# Mutating an antibody Fv against an ascorbate-specific EIIA component

The target was the ascorbate-specific PTS system EIIA component from Agrococcus: MTLPLDHATFSPGVRAADWRAAVRAAGVDLVTSRAVGRAYVEELVQQIEEAGPYCVVAPGVAVPHAKASAVVRRDALAIVVLDEPVVFGHPHHDPVRVVIGLAATSPKEHLRMLAELANALDAAGVTERLIAATTRDEAVAALTTP

The starting Fv was: VH: QVQLQESGPGLVKPSETLSLTCTVSGFSDSDYYWHWVRQAPGKGLEWLGVIYSRGKTFYNTPFTSRLTISVDTSKNQFSLKLSSVTAADTAVYYCARDYRFRIAHWGQGTLVTVSS VL: EIVLTQSPDFQSVTPKEKVTITCRASQSHFILSHWYQQKPDQSPKLLIKHVLFRESGIPSRFSGSGSGTDFTLTINSLEAEDAATYYCQQLGHNHPTFGQGTKLEIK

This is the structural model for those sequences.
Amino acid sequence: MTLPLDHATFSPGVRAADWRAAVRAAGVDLVTSRAVGRAYVEELVQQIEEAGPYCVVAPGVAVPHAKASAVVRRDALAIVVLDEPVVFGHPHHDPVRVVIGLAATSPKEHLRMLAELANALDAAGVTERLIAATTRDEAVAALTTP
Amino acid sequence: QVQLQESGPGLVKPSETLSLTCTVSGFSDSDYYWHWVRQAPGKGLEWLGVIYSRGKTFYNTPFTSRLTISVDTSKNQFSLKLSSVTAADTAVYYCARDYRFRIAHWGQGTLVTVSS
Amino acid sequence: EIVLTQSPDFQSVTPKEKVTITCRASQSHFILSHWYQQKPDQSPKLLIKHVLFRESGIPSRFSGSGSGTDFTLTINSLEAEDAATYYCQQLGHNHPTFGQGTKLEIK
């Protein structure tokens, strides 16, 4: 596991009216943690507007990510748990309760982080434990404990 | 262990309906996607469609008018019906179980020949 | 619609060689690929999931990598039993999409 979990942020109980608000919440957490510049937030939204809900990688979980750019300062994750499920338009994995914002400093590191997240989310009960988490340590444990 | 086994006629006449059944051992109440994939002789894999355990279906666009996939949970079975077949539908047909849109468990495959 | 283009279509190989098979996705988003092996007269078998991770029971000579839209399957020291057709697979337009296949034969 090489995910940058030591500095991952965690925002439980987030209210979002739609997928744009949900994605922006994760993007803002990345900005607040100083992992990305503010332009990255709209890059996340634009990517989904252009390509559709590519980021819904597991049942109930979206991992919005955009290409590495000068505004990405470090590899980072922002874990957001939504108060209510939000529809992203994914034919199979909707609705979404967990949004994990992903920023990576290179295309290779980007793919590695996404692959590791997808593999971690394969384990039974991980998404349920993320939704139930009340602390950052619980959310991190959900991703690292089989 | 999940095991899948295709069954049905190996020969179907042109213009008739190809009908196959996949029997699943180790089937549970878990929500899974169940696929049909085919492979014409000497060709690559062609995805036909999928059914969610509770009945929702998605079909590959060329087959939407001819393909029906259904599930019978009381028999641990799901089935394929492909209408109006031609020689182009001759292929090995696989049933398979999906996990997160990768197919981890495949049946042995059954050859269906469309011929007069 | 995502198109997966594999290279090469066919390769005649010698045991112990390192073999590299590539898969290029036609679209611009980071998409996770999976790799399948199909031996003659057998059903496909999942080898590599999520670009990087070997499925249980797959020999360590198989590895996967990728960057952007380019994905690679490597067989580090080919065995005779590895003669097969290899497919990459990704989520296409609401469904799995397969590459056209790469056939490896023993020389």

The site combined a helical face, including target Leu111, Leu114, Ala115 and Asp122, with loops around target Pro59 and His92. Below, binder residues are marked heavy or light, and all others are the target's; numbering is sequential along each chain. Every structure, and every gain, loss or tie, was computed rather than measured.

## 1. Heavy Phe101Gln

With heavy Phe101Gln installed, the Fv was predicted to be an equivalent binder. This CDR-H3 position traded aromatic packing against His92 for packing and a hydrogen bond with His93, apparently an even exchange. The starting design remained the running best.

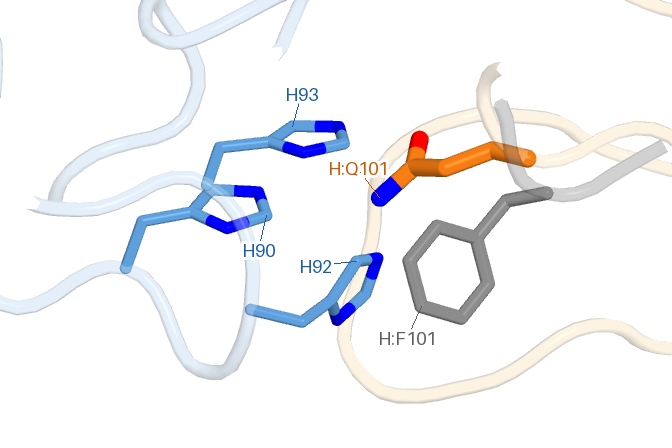
Heavy Phe101Gln near His90, His92 and His93, with the old side chain gray, the new one orange and target residues blue. Throughout, dashed lines are the polar contacts of just the one model drawn; the text goes by what most predictions agree on, which may be fewer bonds.

## 2. Heavy Arg102Lys

Heavy Arg102Lys roughly matched the running best in predicted affinity and was not kept. Either CDR-H3 side chain formed a salt bridge with Asp122, suggesting that charge mattered more than shape.

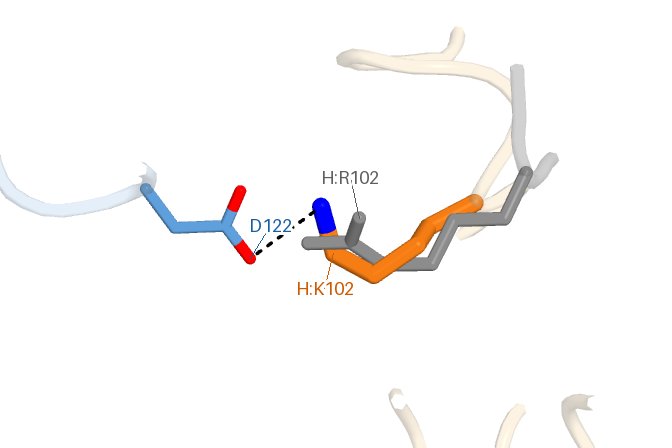
Heavy Arg102Lys beside Asp122.

## 3. Heavy Phe101Gln/light Lys49Thr

After heavy Phe101Gln/light Lys49Thr, modelled binding was essentially unchanged, and neither was retained. The glutamine left His92 and hydrogen-bonded to the Val57 backbone. In the light framework, threonine gave up the Asp122 salt bridge and only grazed Asn119, so that bridge seemed dispensable here.

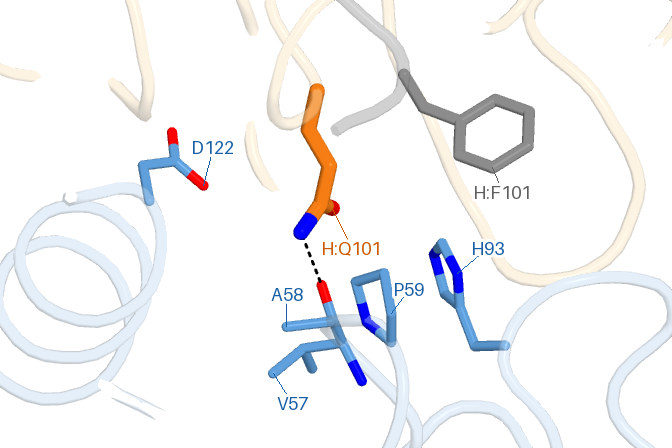
Heavy Phe101Gln near Val57, Pro59 and His93, with the old binder superimposed on the new pose.

## 4. Heavy Phe58Pro/light Phe53Asn/light Leu91Val

Per the model, heavy Phe58Pro/light Phe53Asn/light Leu91Val severely impaired recognition. The CDR-H2 proline lost the ring's contacts with Pro91 and His92, while the CDR-L2 asparagine kept Asn119 but lost Ala115 and Glu116. Light position 91 made no steady contact either way. Stripping aromatic cover from both patches may explain the drop, though no mutation was isolated.

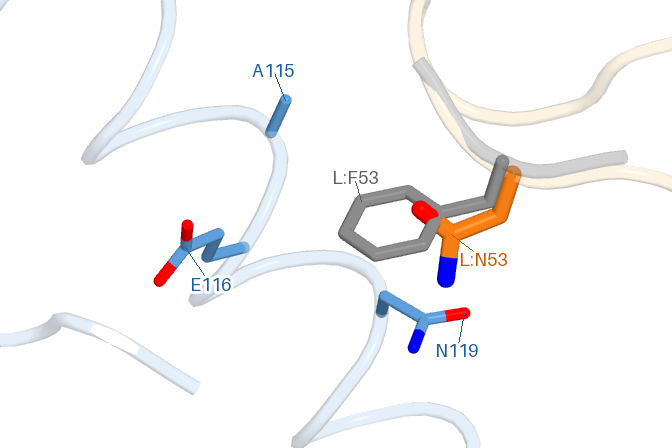
Light Phe53Asn beside Ala115, Glu116 and Asn119.

## 5. Heavy Phe58Arg/Arg100Ser

With heavy Phe58Arg/Arg100Ser, computed affinity stayed about where it was, and the starting design stood. Heavy Arg58 still lay against Pro91 and His92. Heavy Ser100 replaced the Asp122 salt bridge with a hydrogen bond and lost Ala58, Pro59 and Leu121. A new hydrogen bond from heavy Tyr52 to the Pro91 backbone may have compensated.

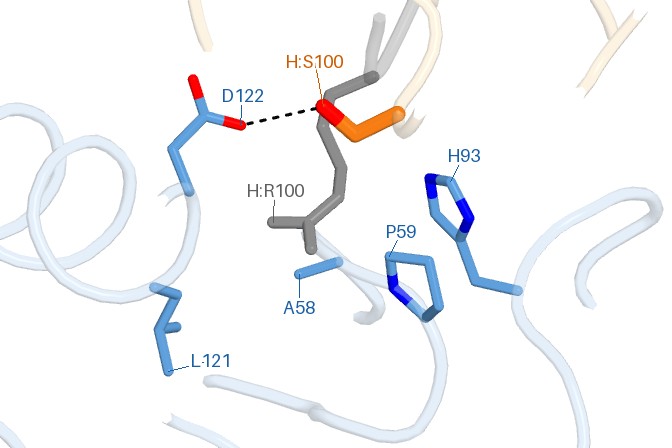
Heavy Arg100Ser among Ala58, Pro59, Leu121 and Asp122.

## 6. Light Leu91Phe

With light Leu91Phe installed, the Fv was predicted to be a superior binder and became the running best. The CDR-L3 leucine had made no lasting contact, whereas phenylalanine reached His92. Its larger, flat ring plausibly offered the histidine a better packing surface.

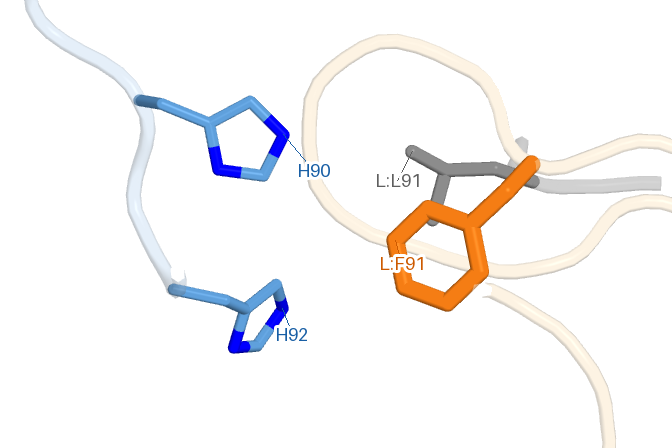
Light Leu91Phe near His90 and His92.

## 7. Heavy Phe58Val/heavy Arg100Phe/light Leu32Met

Heavy Phe58Val/heavy Arg100Phe/light Leu32Met decreased predicted affinity relative to the running best. Valine kept His92 but lost Pro91. Phenylalanine spread over Ala58, Pro59, Leu121 and Asp122, without arginine's hydrogen bond to the Leu121 backbone. In CDR-L1, leucine had covered Val57, Leu114, Ala115 and Ala118, whereas methionine held only Ala118. Any of these losses could have contributed.

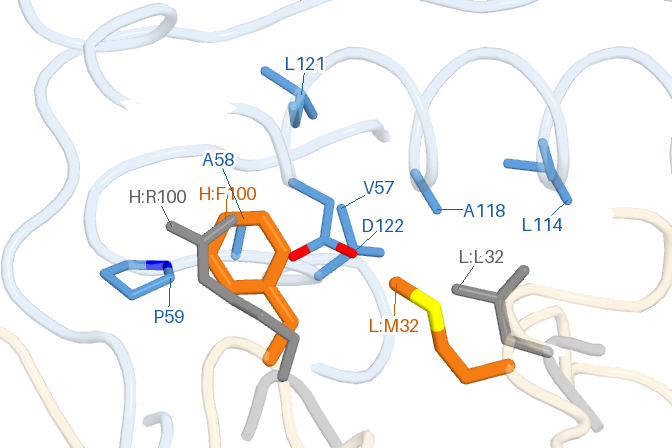
Heavy Arg100Phe and light Leu32Met with Val57, Pro59, Leu114, Ala118 and Asp122.

## 8. Heavy Tyr33Leu/light Leu32Lys

After heavy Tyr33Leu/light Leu32Lys, modelled binding was reduced. The CDR-H1 leucine still touched His92 but could not hydrogen-bond to its backbone, and light Phe91 lost His92. Lysine bonded to the Val57 backbone while leaving Leu114, Ala115 and Ala118, a nonpolar patch probably ill suited to a charge.

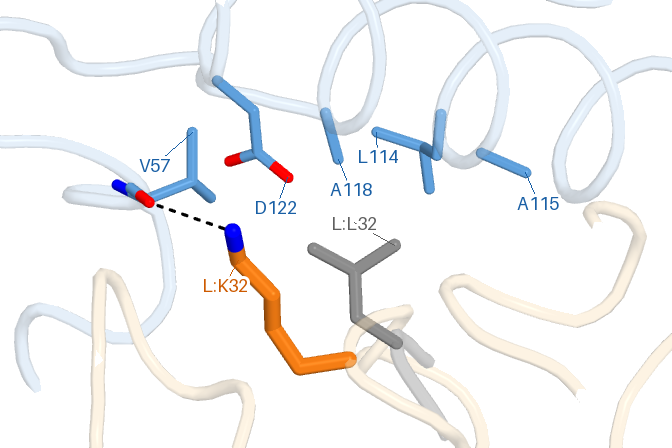
Light Leu32Lys near Val57, Leu114, Ala115 and Ala118.

## 9. Heavy Phe58Leu/heavy Phe101Met/light His29Ser

Per the model, heavy Phe58Leu/heavy Phe101Met/light His29Ser probably left recognition intact, and the running best stood. Leucine lost Pro91 and His92, so that packing looked nonessential. Methionine kept His93 and exchanged Val57 and His90 for His92. The CDR-L1 serine preserved a hydrogen bond to Gln47 but lost Ala51 and Tyr54, perhaps offset by light His93 reaching Tyr54.

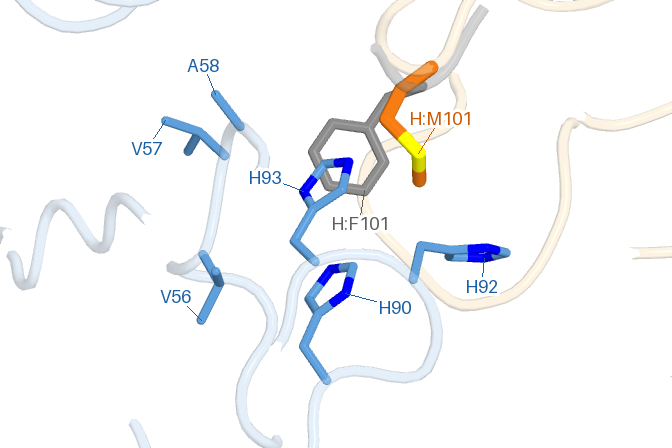
Heavy Phe101Met among Val57, His90, His92 and His93.

## 10. Heavy Arg102Asn

With heavy Arg102Asn, computed affinity fell. The Asp122 salt bridge dwindled to a glancing contact, and heavy Tyr99 lost its hydrogen bond to that residue's backbone. Since lysine had been tolerated, the position appeared to need a long, positive side chain.

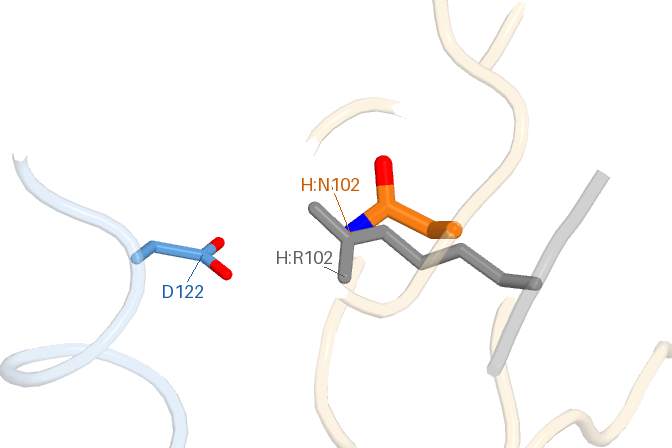
Heavy Arg102Asn beside Asp122.

## 11. Light Val51Ala

Light Val51Ala gave an equivalent binder in the prediction and was not kept. The smaller CDR-L2 side chain only brushed Leu111, where valine had packed. New contacts from light Lys49 to Asn119, and from light His50 to Ala115 and Asp122, may have balanced the loss.

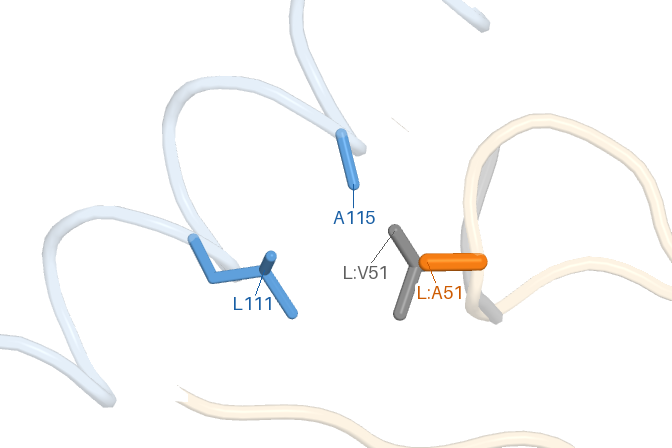
Light Val51Ala near Leu111 and Ala115.

## 12. Heavy Arg100His/light Phe30Leu

Heavy Arg100His/light Phe30Leu increased predicted affinity, and both were carried forward. Histidine kept Pro59 and hydrogen-bonded to Asp122 instead of the Leu121 backbone. In CDR-L1, phenylalanine had rested on Tyr54, whereas leucine settled against His110, Leu111 and Leu114. Either the polar contact or the aliphatic fit to the helix could have supplied the gain.

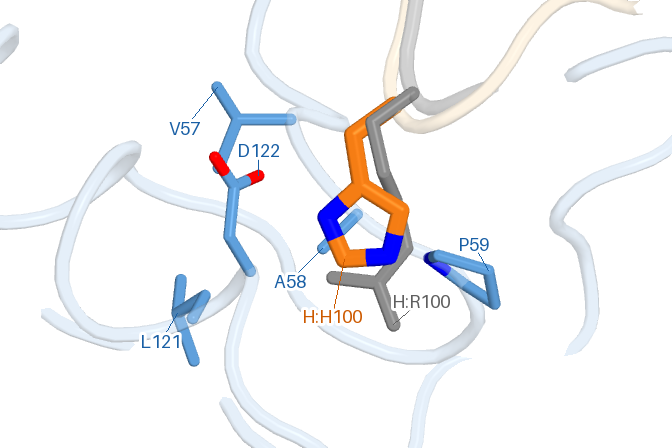
Heavy Arg100His with Pro59, Leu121 and Asp122.

## 13. Heavy Lys56Arg/light Glu55Leu/light His93Leu

After heavy Lys56Arg/light Glu55Leu/light His93Leu, modelled binding improved, and all three entered the running best. Heavy position 56 still only skimmed Pro91, and light position 55 still lacked a steady contact. In CDR-L3, light Leu93 kept Pro53, added Tyr54 and Pro91, and moved its backbone hydrogen bond from His90 to His92. Hydrophobic packing among those rings was the likeliest explanation, although that mutation was never tested alone.

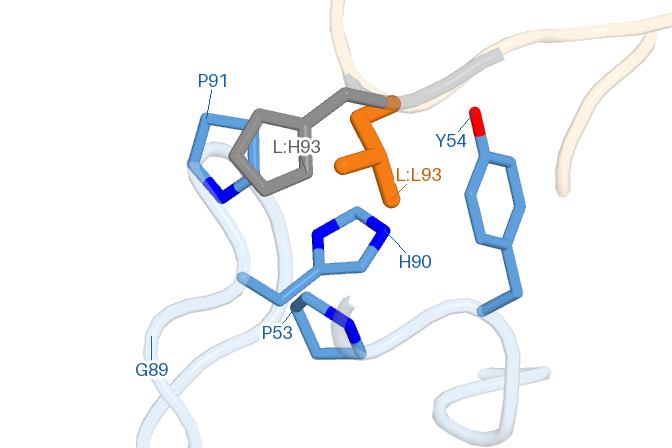
Light His93Leu among Pro53, Tyr54, His90 and Pro91.

## 14. Light His29Trp/Leu32Phe/Leu52Phe

Per the model, light His29Trp/Leu32Phe/Leu52Phe impaired recognition. Tryptophan merely kept Ala51 and Tyr54. Light Phe32 added Val57 and Ala118, but light Phe52 lost Arg112, and light Leu30 left His110 and Leu111. The extra bulk may have disturbed the fit along the helix.

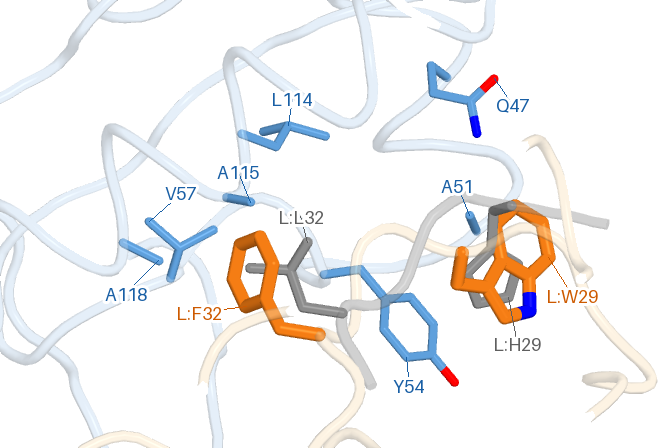
Light Leu32Phe and His29Trp with Ala51, Tyr54, Val57, Leu114 and Ala118.

## 15. Light Lys49Asn/Leu93Asn

With light Lys49Asn/Leu93Asn, computed affinity fell sharply. Light Asn49 lost Asn119 and replaced the Asp122 salt bridge with a hydrogen bond. Light Asn93 bonded to the Ala51 backbone but lost Pro91 and His92. Threonine's earlier tolerance at light position 49 pointed tentatively to the missing leucine as the greater cost.

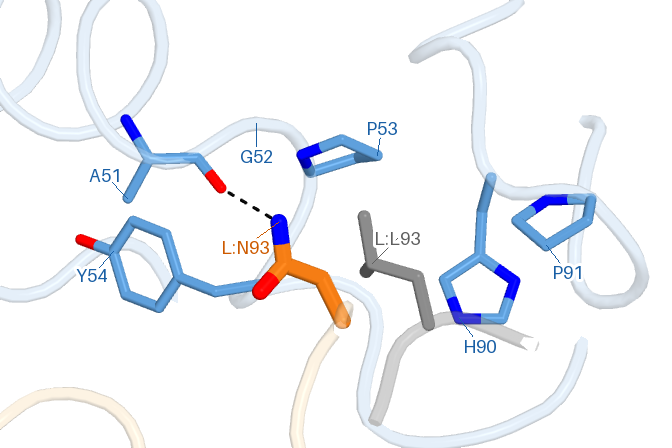
Light Leu93Asn near Ala51, Pro53, Tyr54 and Pro91.

## 16. Heavy Tyr33His

With heavy Tyr33His installed, the Fv was predicted to bind about equally well, and tyrosine stayed. By now it only brushed His92 and His93. Histidine packed against His92 without evident benefit, suggesting that this position had become peripheral.

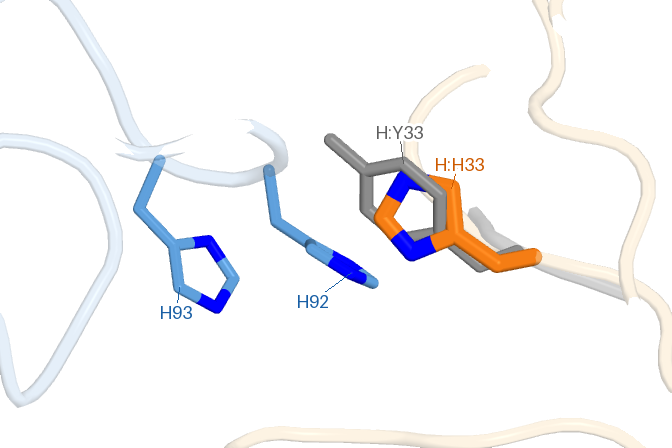
Heavy Tyr33His beside His92 and His93.

## 17. Light Leu32Phe/Leu93Tyr

Light Leu32Phe/Leu93Tyr greatly decreased predicted affinity. Phenylalanine left Leu114 and Ala115 for Val57. Tyrosine retained Pro53, Tyr54 and Pro91, but its backbone hydrogen bond shifted from His92 to His90. The rings may have been too large for these positions, though the contacts did not fully explain so steep a drop.

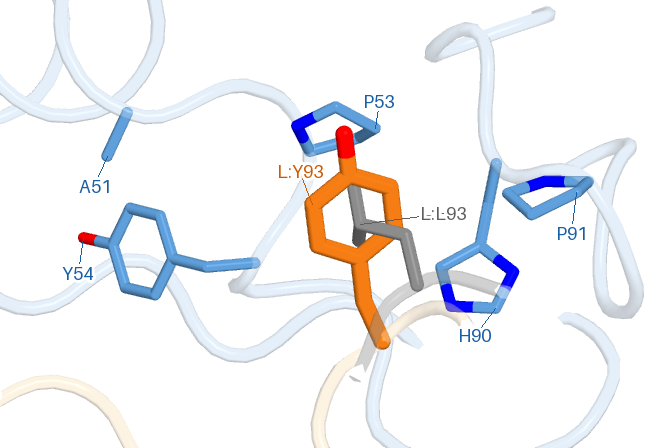
Light Leu93Tyr among Pro53, Tyr54, His90 and Pro91.

## The resulting Fv and what the target wants

Design 13 was best overall, with predicted binding far better than the start. It carried heavy Lys56Arg/Arg100His and light Phe30Leu/Glu55Leu/Leu91Phe/His93Leu.

Its sequence was: VH: QVQLQESGPGLVKPSETLSLTCTVSGFSDSDYYWHWVRQAPGKGLEWLGVIYSRGRTFYNTPFTSRLTISVDTSKNQFSLKLSSVTAADTAVYYCARDYHFRIAHWGQGTLVTVSS VL: EIVLTQSPDFQSVTPKEKVTITCRASQSHLILSHWYQQKPDQSPKLLIKHVLFRLSGIPSRFSGSGSGTDFTLTINSLEAEDAATYYCQQFGLNHPTFGQGTKLEIK

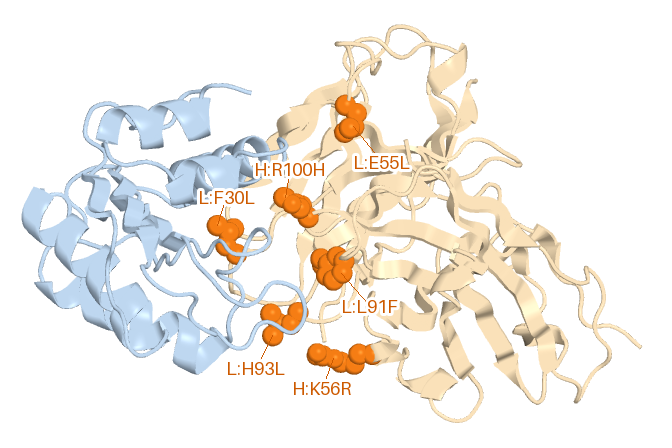
The final complex, with the target pale blue, the binder pale orange and side chains changed from the start as orange spheres.

The predictions favored leucine-sized hydrophobic side chains on the nonpolar patches: light Leu30 and Leu32 along Leu111, Leu114 and Ala115, and light Leu93 among Pro53, Tyr54 and Pro91. Light Phe53 added aromatic cover on the helix. Phenylalanine was also favored at light position 91, the only gain traced to a single mutation, although its His92 contact was not evident in the final complex.

Around Asp122, the predictions favored a positive charge at heavy position 102, accompanied by hydrogen bonds from heavy Tyr99, heavy His100 and light His50. His92 was held by heavy Tyr52 and the CDR-L3 backbone, while heavy position 101 accepted varied chemistry. The changes to avoid were a short, neutral residue at heavy position 102 and, on the evidence of combined mutations only, polar, longer or aromatic replacements for the leucines at light positions 32 and 93.